# Side-chain edits in a minibinder against an LpdD-like chaperone-like domain

The target is an LpdD-like chaperone-like domain-containing protein from Candidatus Verstraetearchaeota.

Target sequence: MANLIESGEGRHRVYLEAVSAGNDIVIYIGGGEKPHVGAISICTGRGRPFTISLPNHKDYLVSHRASQTIFNETGRSTVVIAGIHVDDASEDDIRKLLKNSEECVRSFLSSLKNPP

Starting binder sequence: NEEEEEDEALLELAVAIMRIVLKHADPKEIKEFLKKLLEFFKEQMNPSSPALKEVVELFEEPINQ

Modelled complex:
């Protein structure tokens, strides 16, 4: 897959990287101003994803929802690792980052259905 | 058998997760995160599985650094 999956610009830019893991889906959703890891969500079946989050990080908002969405649409076990960081993020910054992460997930799902 | 296939799939998942985490994570924050993640795999996998032994070895290296 040569195409970059991203949404937004500047400090609100979000991108998605996928890694091969057999039939499982493993993705990293990063963005903002510098890379990190703030949360991971693992969805392998019905029910809530298993989510680990660092204290004072909101990346679980991205990873939890994305793992459920991808699992529900593909039936494949899904891991989402989220690391979106913006210094002194406002509620508006967070809202834009969440919207942009959802757009990346939609683009990813579209790419699975319509491979190049 | 189905149990062995599930454990091997979980091992592949652990490997992929570790690659991403080590690429992006802050070293100061990573050990406690990895310990919690290892407990997840221990709960999902057969305790006597060769695949679990590999997962434990995979995680112990960065946890003990």
């Amino acid at each position: 897959m040569a195409n970059l999956i991203e949404s937004g610009e500047g400090r609100h830019r979000v991108y998605l990287e996928a890694v091969s893991a057999g039939n499982d889906i493993v993705i990293y959703i990063g963005g903002g101003e510098k890379p990190h890891v703030g949360a991971i969500s693992i969805c392998t079946g019905r029910g809530r994803p298993f989510t680990i989050s660092l204290p004072n990080h909101k990346d679980y908002l991205v990873s939890h929802r994305a793992s459920q969405t991808i699992f529900n649409e593909t039936g494949r076990s899904t891991v989402v690792i989220a690391g979106i960081h913006v210094d002194d993020a406002s509620e508006d910054d967070i809202r834009k980052l969440l919207k942009n992460s959802e757009e990346c997930v939609r683009s990813f799902l579209s790419s699975l259905k319509n491979p190049p | 058998n189905e149990e062995e296939e599930e454990d091997e799939a979980l091992l592949e998942l652990a490997v992929a997760i570790m690659r991403i985490v080590l690429k992006h994570a802050d070293p100061k924050e990573i050990k406690e995160f990895l310990k919690k993640l290892l407990e997840f795999f221990k709960e999902q996998m057969n305790p006597s599985s060769p695949a679990l032994k590999e997962v434990v070895e995979l995680f112990e290296e960065p946890i003990n650094q």

All structures and effects described here are predictions from a model, and none has been measured in the laboratory.

## Helix 1 near target Ala21 and Asp24

Trial 1 applies L13A to the starting design, which serves as the first reference. Binder Leu13, in helix 1, rests against target Asp24 and Val79. The edit is computed to be unfavorable. Alanine only grazes Asp24 and no longer reaches Val79, although binder Phe33 picks up target Gly38. A methyl group is probably too short to cover the nonpolar surface that leucine buries, and the reference keeps Leu13.

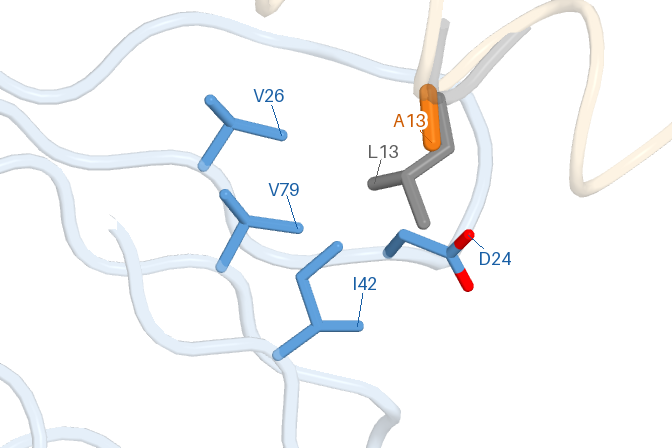
L13A beside target Asp24, Val26, Ile42 and Val79, with the old side chain in gray, the new one in orange and the target's residues in blue. Throughout, dashed lines are the polar contacts of just the one model drawn; the text follows the consensus of the predictions, so the two can differ.

Trial 2, E12S, shortens a helix 1 glutamate that lightly brushes target Ala21 and Gly22. The predicted effect is negligible, so the reference stands. Serine retains a faint contact with Ala21, and binder Leu13 slips off target Asp24. Neither the glutamate nor that leucine contact appears to contribute much.

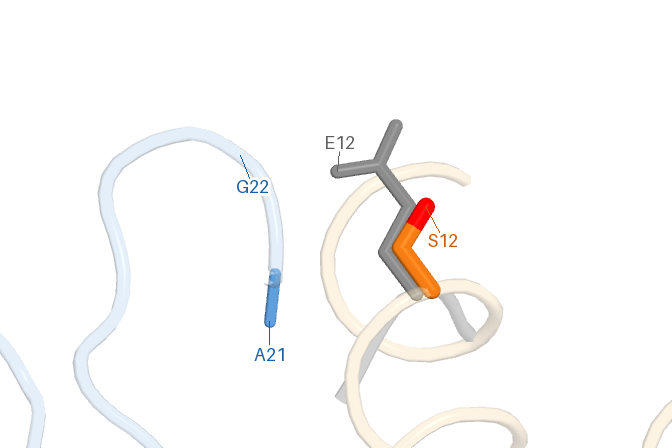
E12S next to target Ala21 and Gly22.

## Both helices against the target's strands

Trial 3 combines E12A/F33L/L37E. Besides the lightly engaged Glu12, it alters two binder residues in helix 2: Phe33, which lies against target Val37, Ala39, Ile40, Ile52 and Leu54, and Leu37, which meets target Ile40 and Ile52. The variant scores far below the reference and is dropped. The model cannot place it reliably on the target. Removing a ring and adding a charge over the same hydrophobic patch are both plausible causes, which this trial cannot separate.

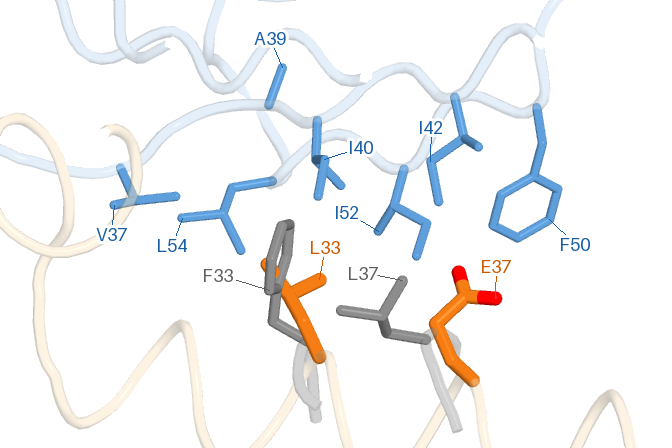
F33L/L37E, with the variant laid onto the reference pose, near target Val37, Ala39, Ile40, Ile52 and Leu54.

In trial 4, H24L/A25L/F40E, the original binder residues are His24 against target Tyr28, Ala25 in the loop between the helices against target Val37, and Phe40 in helix 2 against target Ile42 and Phe50. Predicted affinity falls sharply, and the edits are discarded. No dependable binding geometry emerges. A carboxylate would be a poor partner for Ile42 and Phe50, and leucine might crowd the loop, but no single edit can be held responsible.

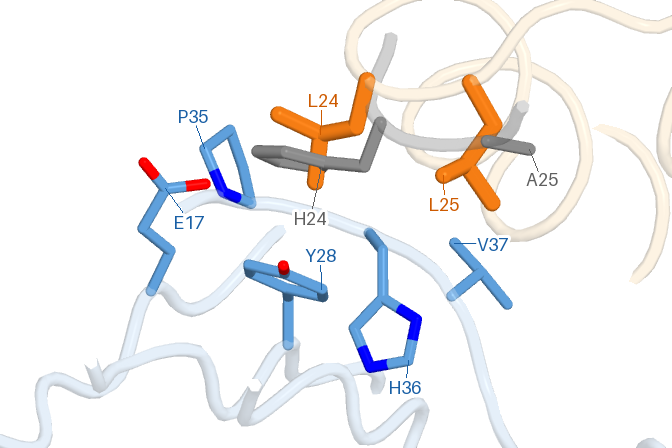
H24L/A25L, with the variant laid onto the reference pose, near target Glu17, Tyr28, Pro35, His36 and Val37.

Trial 5 makes the single edit L37Q, at the binder leucine that covers target Ile40 and Ile52. Its predicted effect is strongly negative, and Leu37 is retained. The arrangement of the complex becomes uncertain. Glutamine is close to leucine in size, so polarity is the likely problem: an amide buried between isoleucines gives up water without finding hydrogen-bond partners. This suggests that L37E alone could account for the result of trial 3.

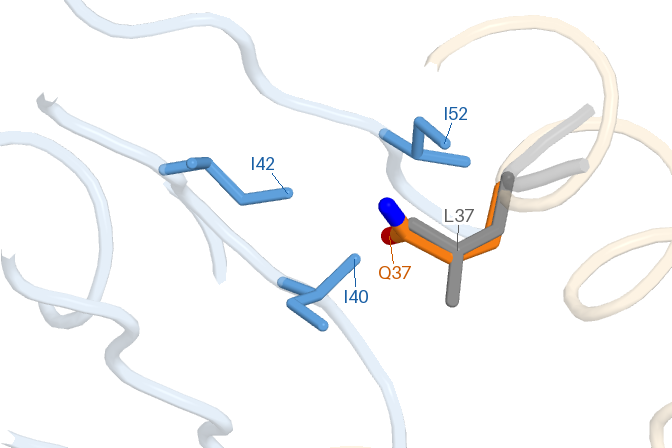
L37Q beside target Ile40, Ile42 and Ile52.

Trial 6 introduces I17V/H24R/F40S. Binder Ile17, in helix 1, contacts target Ile40 and Val79, while His24 meets target Tyr28 and Phe40 meets target Ile42 and Phe50. The combination is computed to be highly unfavorable and is not kept. It yields no trustworthy model of the complex. Shrinking hydrophobic side chains on both helices may leave too little surface in contact, though the arginine could also contribute.

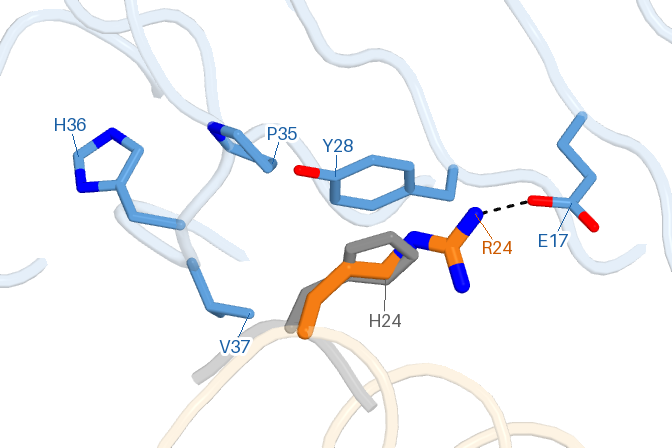
H24R near target Glu17, Tyr28, Pro35, His36 and Val37.

Trial 7, A16D, places a charge in helix 1 where the binder's alanine touches target Val26. The variant scores level with the reference, which stays in place. Aspartate still contacts Val26, while binder Leu13 loses target Asp24 and binder Glu29 loses target Leu54. Position 16 may be exposed enough for the carboxylate to remain in water.

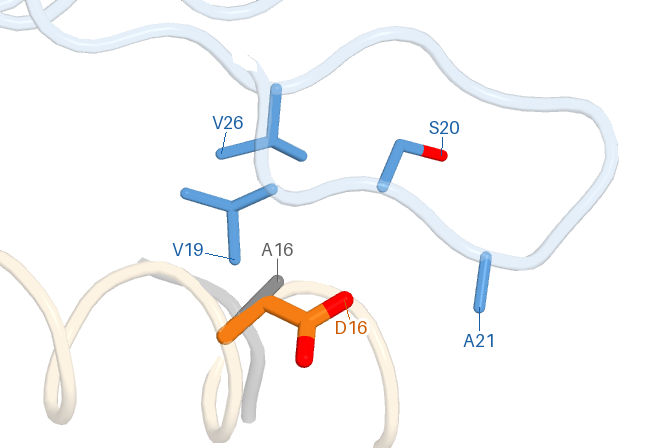
A16D near target Val19, Ser20, Ala21 and Val26.

Trial 8 tests L37V, again at the binder leucine facing target Ile40 and Ile52. Predicted affinity is essentially unchanged, and the edit is not adopted. Valine reaches both isoleucines despite being shorter. Together with L37Q, this implies that nonpolar character matters more here than exact length.

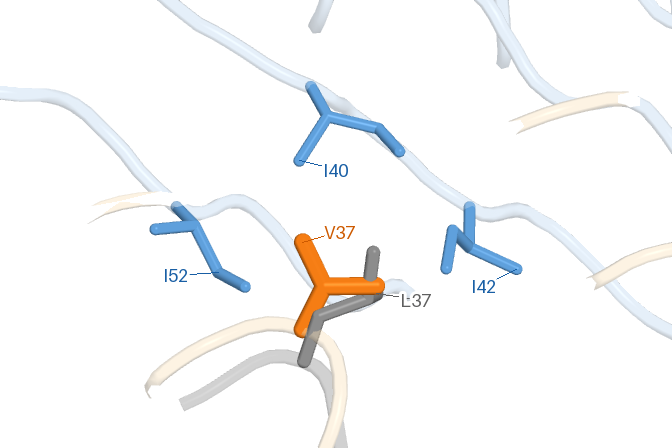
L37V beside target Ile40, Ile42 and Ile52.

## Helix 1 and the connecting loop

Trial 9, A9N, changes a helix 1 alanine that only skims target Asp24. The edit is computed to be neutral, leaving the reference as it is. Asparagine makes the same marginal contact, and binder Leu13 again loses Asp24. The position is probably too peripheral for an amide to matter.

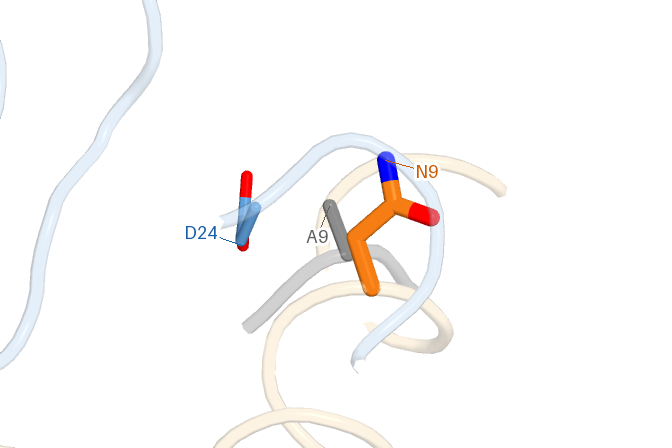
A9N next to target Asp24.

Trial 10, H24W, enlarges the binder ring that leans on target Tyr28 at the end of helix 1. There is no appreciable predicted effect, so His24 remains. Tryptophan keeps Tyr28 and extends to target Tyr15 and Pro35, and binder Phe33 gains target Gly38. The site evidently has room for a large ring, but the wider contact brings no computed benefit.

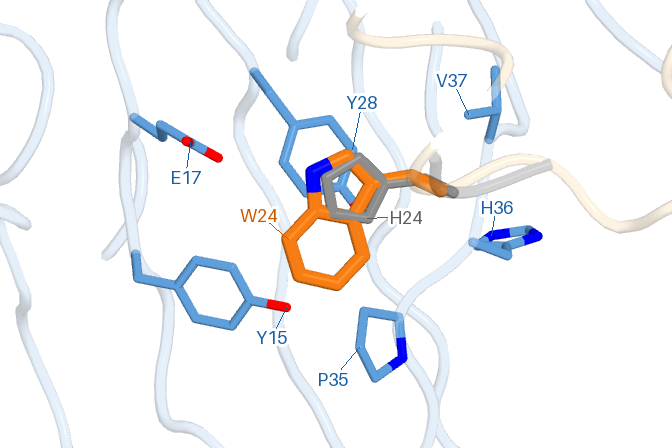
H24W among target Tyr15, Glu17, Tyr28 and Pro35.

Trial 11 applies A25D/K36R/L37D. In the reference, binder Ala25 touches target Val37, Lys36 in helix 2 lies along target Ile52, and Leu37 covers target Ile40 and Ile52. This variant scores well below the reference and is set aside. Its position on the target cannot be established. Both aspartates replace residues facing hydrophobic side chains, and L37Q makes position 37 the leading suspect. The effects of the other edits remain unknown.

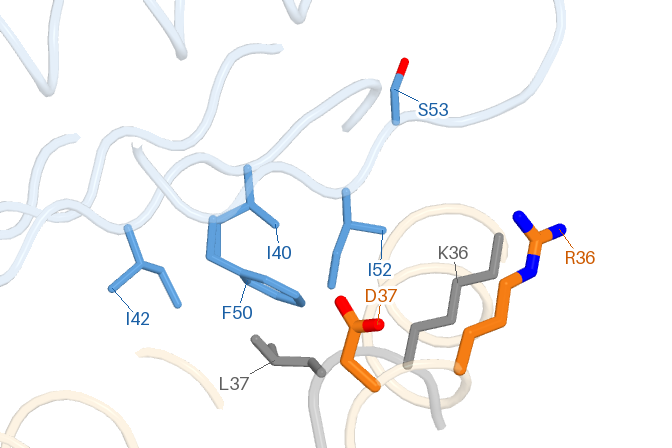
K36R/L37D, with the variant laid onto the reference pose, near target Ile40, Ile42, Phe50, Ile52 and Ser53.

Trial 12 brings together A16K/I17A/F40V. Binder Ala16 contacts target Val26, Ile17 contacts target Ile40 and Val79, and Phe40 contacts target Ile42 and Phe50. A large fall in predicted affinity follows, and the reference is unchanged. The model settles on no reliable complex. As in trial 6, positions 17 and 40 shrink together, which may remove too much hydrophobic surface. Tolerance of aspartate at position 16 does not rule out a cost from lysine.

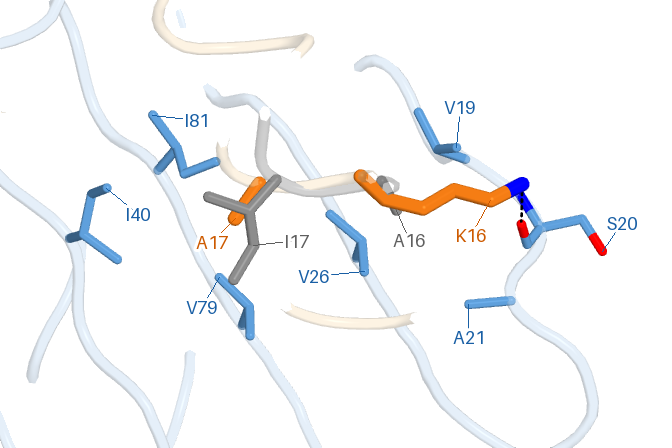
A16K/I17A near target Val19, Ala21, Val26, Ile40, Val79 and Ile81.

## The surfaces around target Ile52 and Tyr28

Trial 13, K36E, reverses the charge of the helix 2 lysine that runs along target Ile52. The predicted effect is positive, and this variant becomes the reference. Glutamate keeps the Ile52 contact, while binder Leu13, Ala16 and Glu29 lose target Asp24, Val26 and Leu54, respectively. These contacts do not explain the gain. A longer-range electrostatic effect is possible, but no new salt bridge appears at position 36.

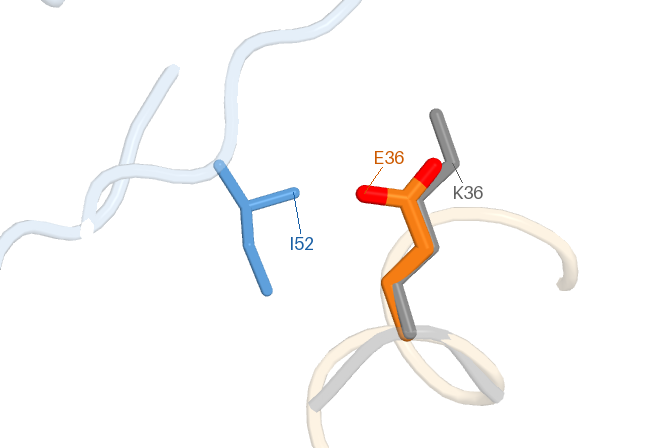
K36E beside target Ile52.

Trial 14 adds E6K/L13I/I20Y, all in helix 1. Binder Glu6 has no stable partner on the target, Leu13 now touches target Val79, and Ile20 sits among target Val19, Val26, Tyr28 and Ile81. The set is computed to be strongly unfavorable and is not carried forward. Lys6 remains free, and Ile13 contacts target Asp24 and Val79. Tyr20 touches and hydrogen-bonds to target Glu17 and keeps Val19, Tyr28 and Ile81, but loses Val26. The ring may fit poorly in a site suited to isoleucine, although the other edits could share the cost.

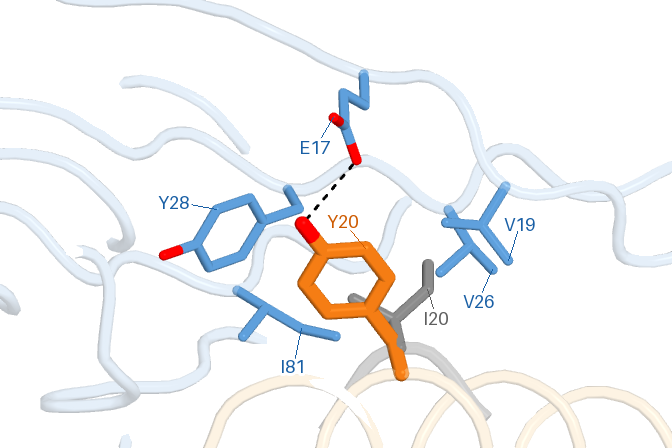
I20Y among target Glu17, Val19, Val26, Tyr28 and Ile81.

Trial 15, F40L, removes the binder ring that rests on target Ile42 and Phe50. Predicted affinity falls, so Phe40 stays. Leucine holds Phe50 but exchanges Ile42 for target Ile52. Elsewhere, binder Glu6 forms a salt bridge with target Arg46, binder Val21 reaches target Ile81, and binder Phe33 loses target Leu54. An aromatic ring probably spans Ile42 and Phe50 better than an aliphatic chain can.

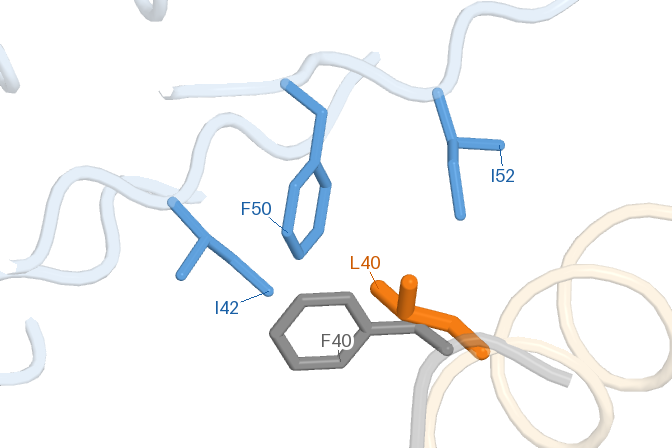
F40L near target Ile42, Phe50 and Ile52.

Trial 16, F33Y, adds a hydroxyl to the binder ring surrounded by target Val37, Ala39, Ile40, Ile52 and Leu54. The variant scores below the reference and is not retained. Tyrosine keeps those neighbors, adds target Ser53 and hydrogen-bonds to the backbone of Ala39 and Ile52. Binder Ala16 regains target Val26, while binder Ile17 loses target Ile40. The new bonds may not repay the cost of burying a hydroxyl and shifting the surrounding side chains.

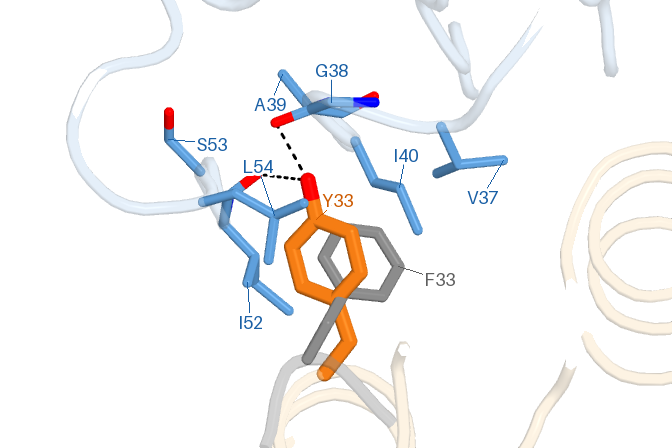
F33Y among target Val37, Ala39, Ile40, Ile52, Ser53 and Leu54.

Trial 17 combines L13A/H24F/I30K. In the current reference, binder Leu13 touches target Val79, His24 contacts target Tyr28 and hydrogen-bonds to target Glu17, and Ile30 in helix 2 meets target Leu54. The predicted effect is negative and large, and none of the edits is kept. Ala13 only brushes target Ala21, Asp24 and Val26, Phe24 contacts Tyr28 and target Pro35 without the hydrogen bond, and Lys30 finds no lasting partner. Binder Ala16, Glu29 and Phe33 gain target Val26, Leu54 and Gly38, respectively, while binder Ile17 loses target Ile40. L13A probably contributes, given trial 1, and the losses at positions 24 and 30 may compound it.

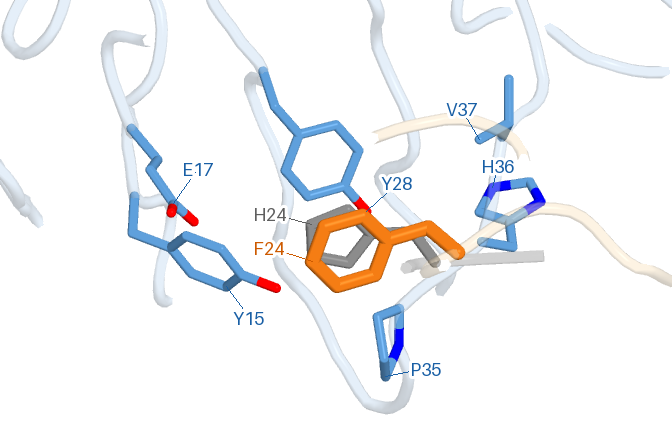
H24F near target Tyr15, Glu17, Tyr28 and Pro35.

Trial 18, E32F, replaces a helix 2 glutamate that makes no persistent contact with the target. Predicted affinity rises, and the edit joins K36E in the reference. Phenylalanine lies across target Ile52, Ser53 and Leu54. Binder Ala16 and Glu29 regain target Val26 and Leu54, binder Phe33 trades target Ala39 for Gly38, and binder Ile17 loses target Ile40. The ring likely helps by extending the hydrophobic face of helix 2 over a strand and the loop that follows it.

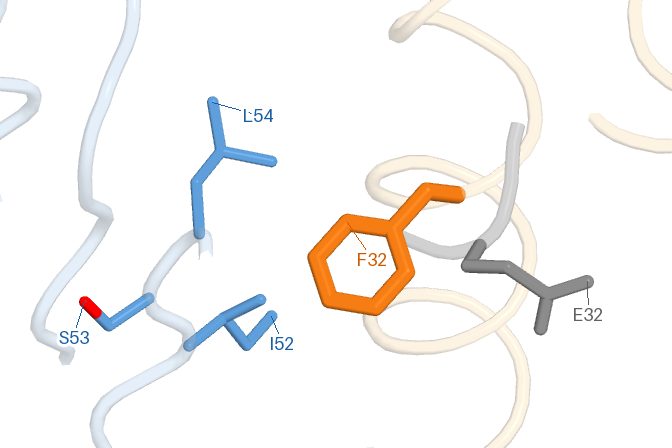
E32F beside target Ile52, Ser53 and Leu54.

Trial 19 applies D7N/H24K/F40Y. Binder Asp7, in helix 1, has no consistent target contact, His24 touches target Tyr28 and hydrogen-bonds to target Glu17, and Phe40 covers target Ile42 and Phe50. The combination is computed to be favorable and becomes the reference. Asn7 stays unengaged, and Tyr40 preserves the contacts of phenylalanine. Lys24 lies along Tyr28 and forms a salt bridge with Glu17, while binder Lys23 gives up its own bridge to Glu17 and binder Ala16 loses target Val26. Lysine plausibly suits this site by offering both a nonpolar stem and a charged tip, but the gain cannot be assigned to any one edit.

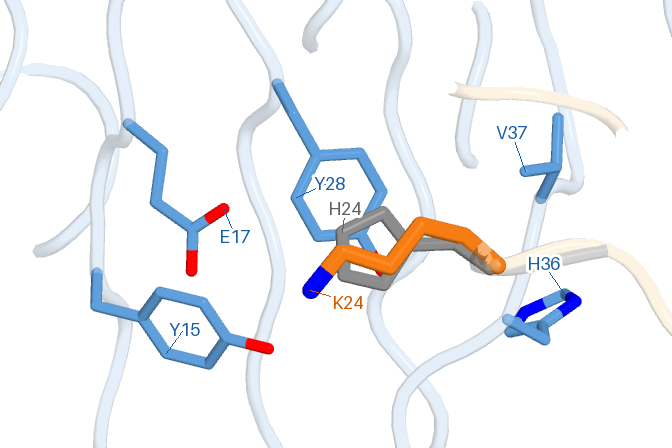
H24K near target Tyr15, Glu17, Tyr28, His36 and Val37.

## The interface as a whole

The best design is the product of trial 19, carrying D7N/H24K/E32F/K36E/F40Y. It scores far above the starting design, and its interface is predicted with confidence.

Final binder sequence: NEEEEENEALLELAVAIMRIVLKKADPKEIKFFLKELLEYFKEQMNPSSPALKEVVELFEEPINQ

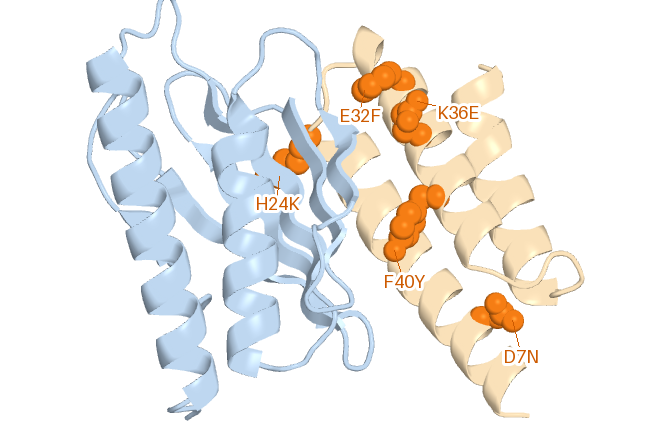
The final complex, with the target in pale blue, the binder in pale orange and the side chains that differ from the start as orange spheres.

The predictions favor a binder that covers the target's hydrophobic strands with both helices. On helix 2, they favor phenylalanine at position 32 over target Ile52, Ser53 and Leu54, and phenylalanine rather than tyrosine at position 33 against target Val37, Gly38, Ile40, Ile52 and Leu54. Position 37 calls for a nonpolar side chain, leucine or valine, on target Ile40 and Ile52, and position 40 for an aromatic ring on target Ile42 and Phe50. Glutamate is preferred to lysine at position 36, for reasons the contacts leave open.

On helix 1, position 13 favors a side chain long enough to reach target Val79. The best design also keeps Ile17 on Val79 and Ile20 on target Tyr28 and Ile81, and places Lys24 against target Glu17 and Tyr28, though the evidence for these three comes only from combined edits. Binder positions 9, 12 and 16 tolerate the polar residues tried singly there.

The predictions argue against a polar or charged group at position 37, a hydroxyl at position 33, and smaller side chains at positions 13 and 40. Additional contacts or hydrogen bonds do not by themselves raise predicted affinity, particularly when they come at the expense of existing hydrophobic packing.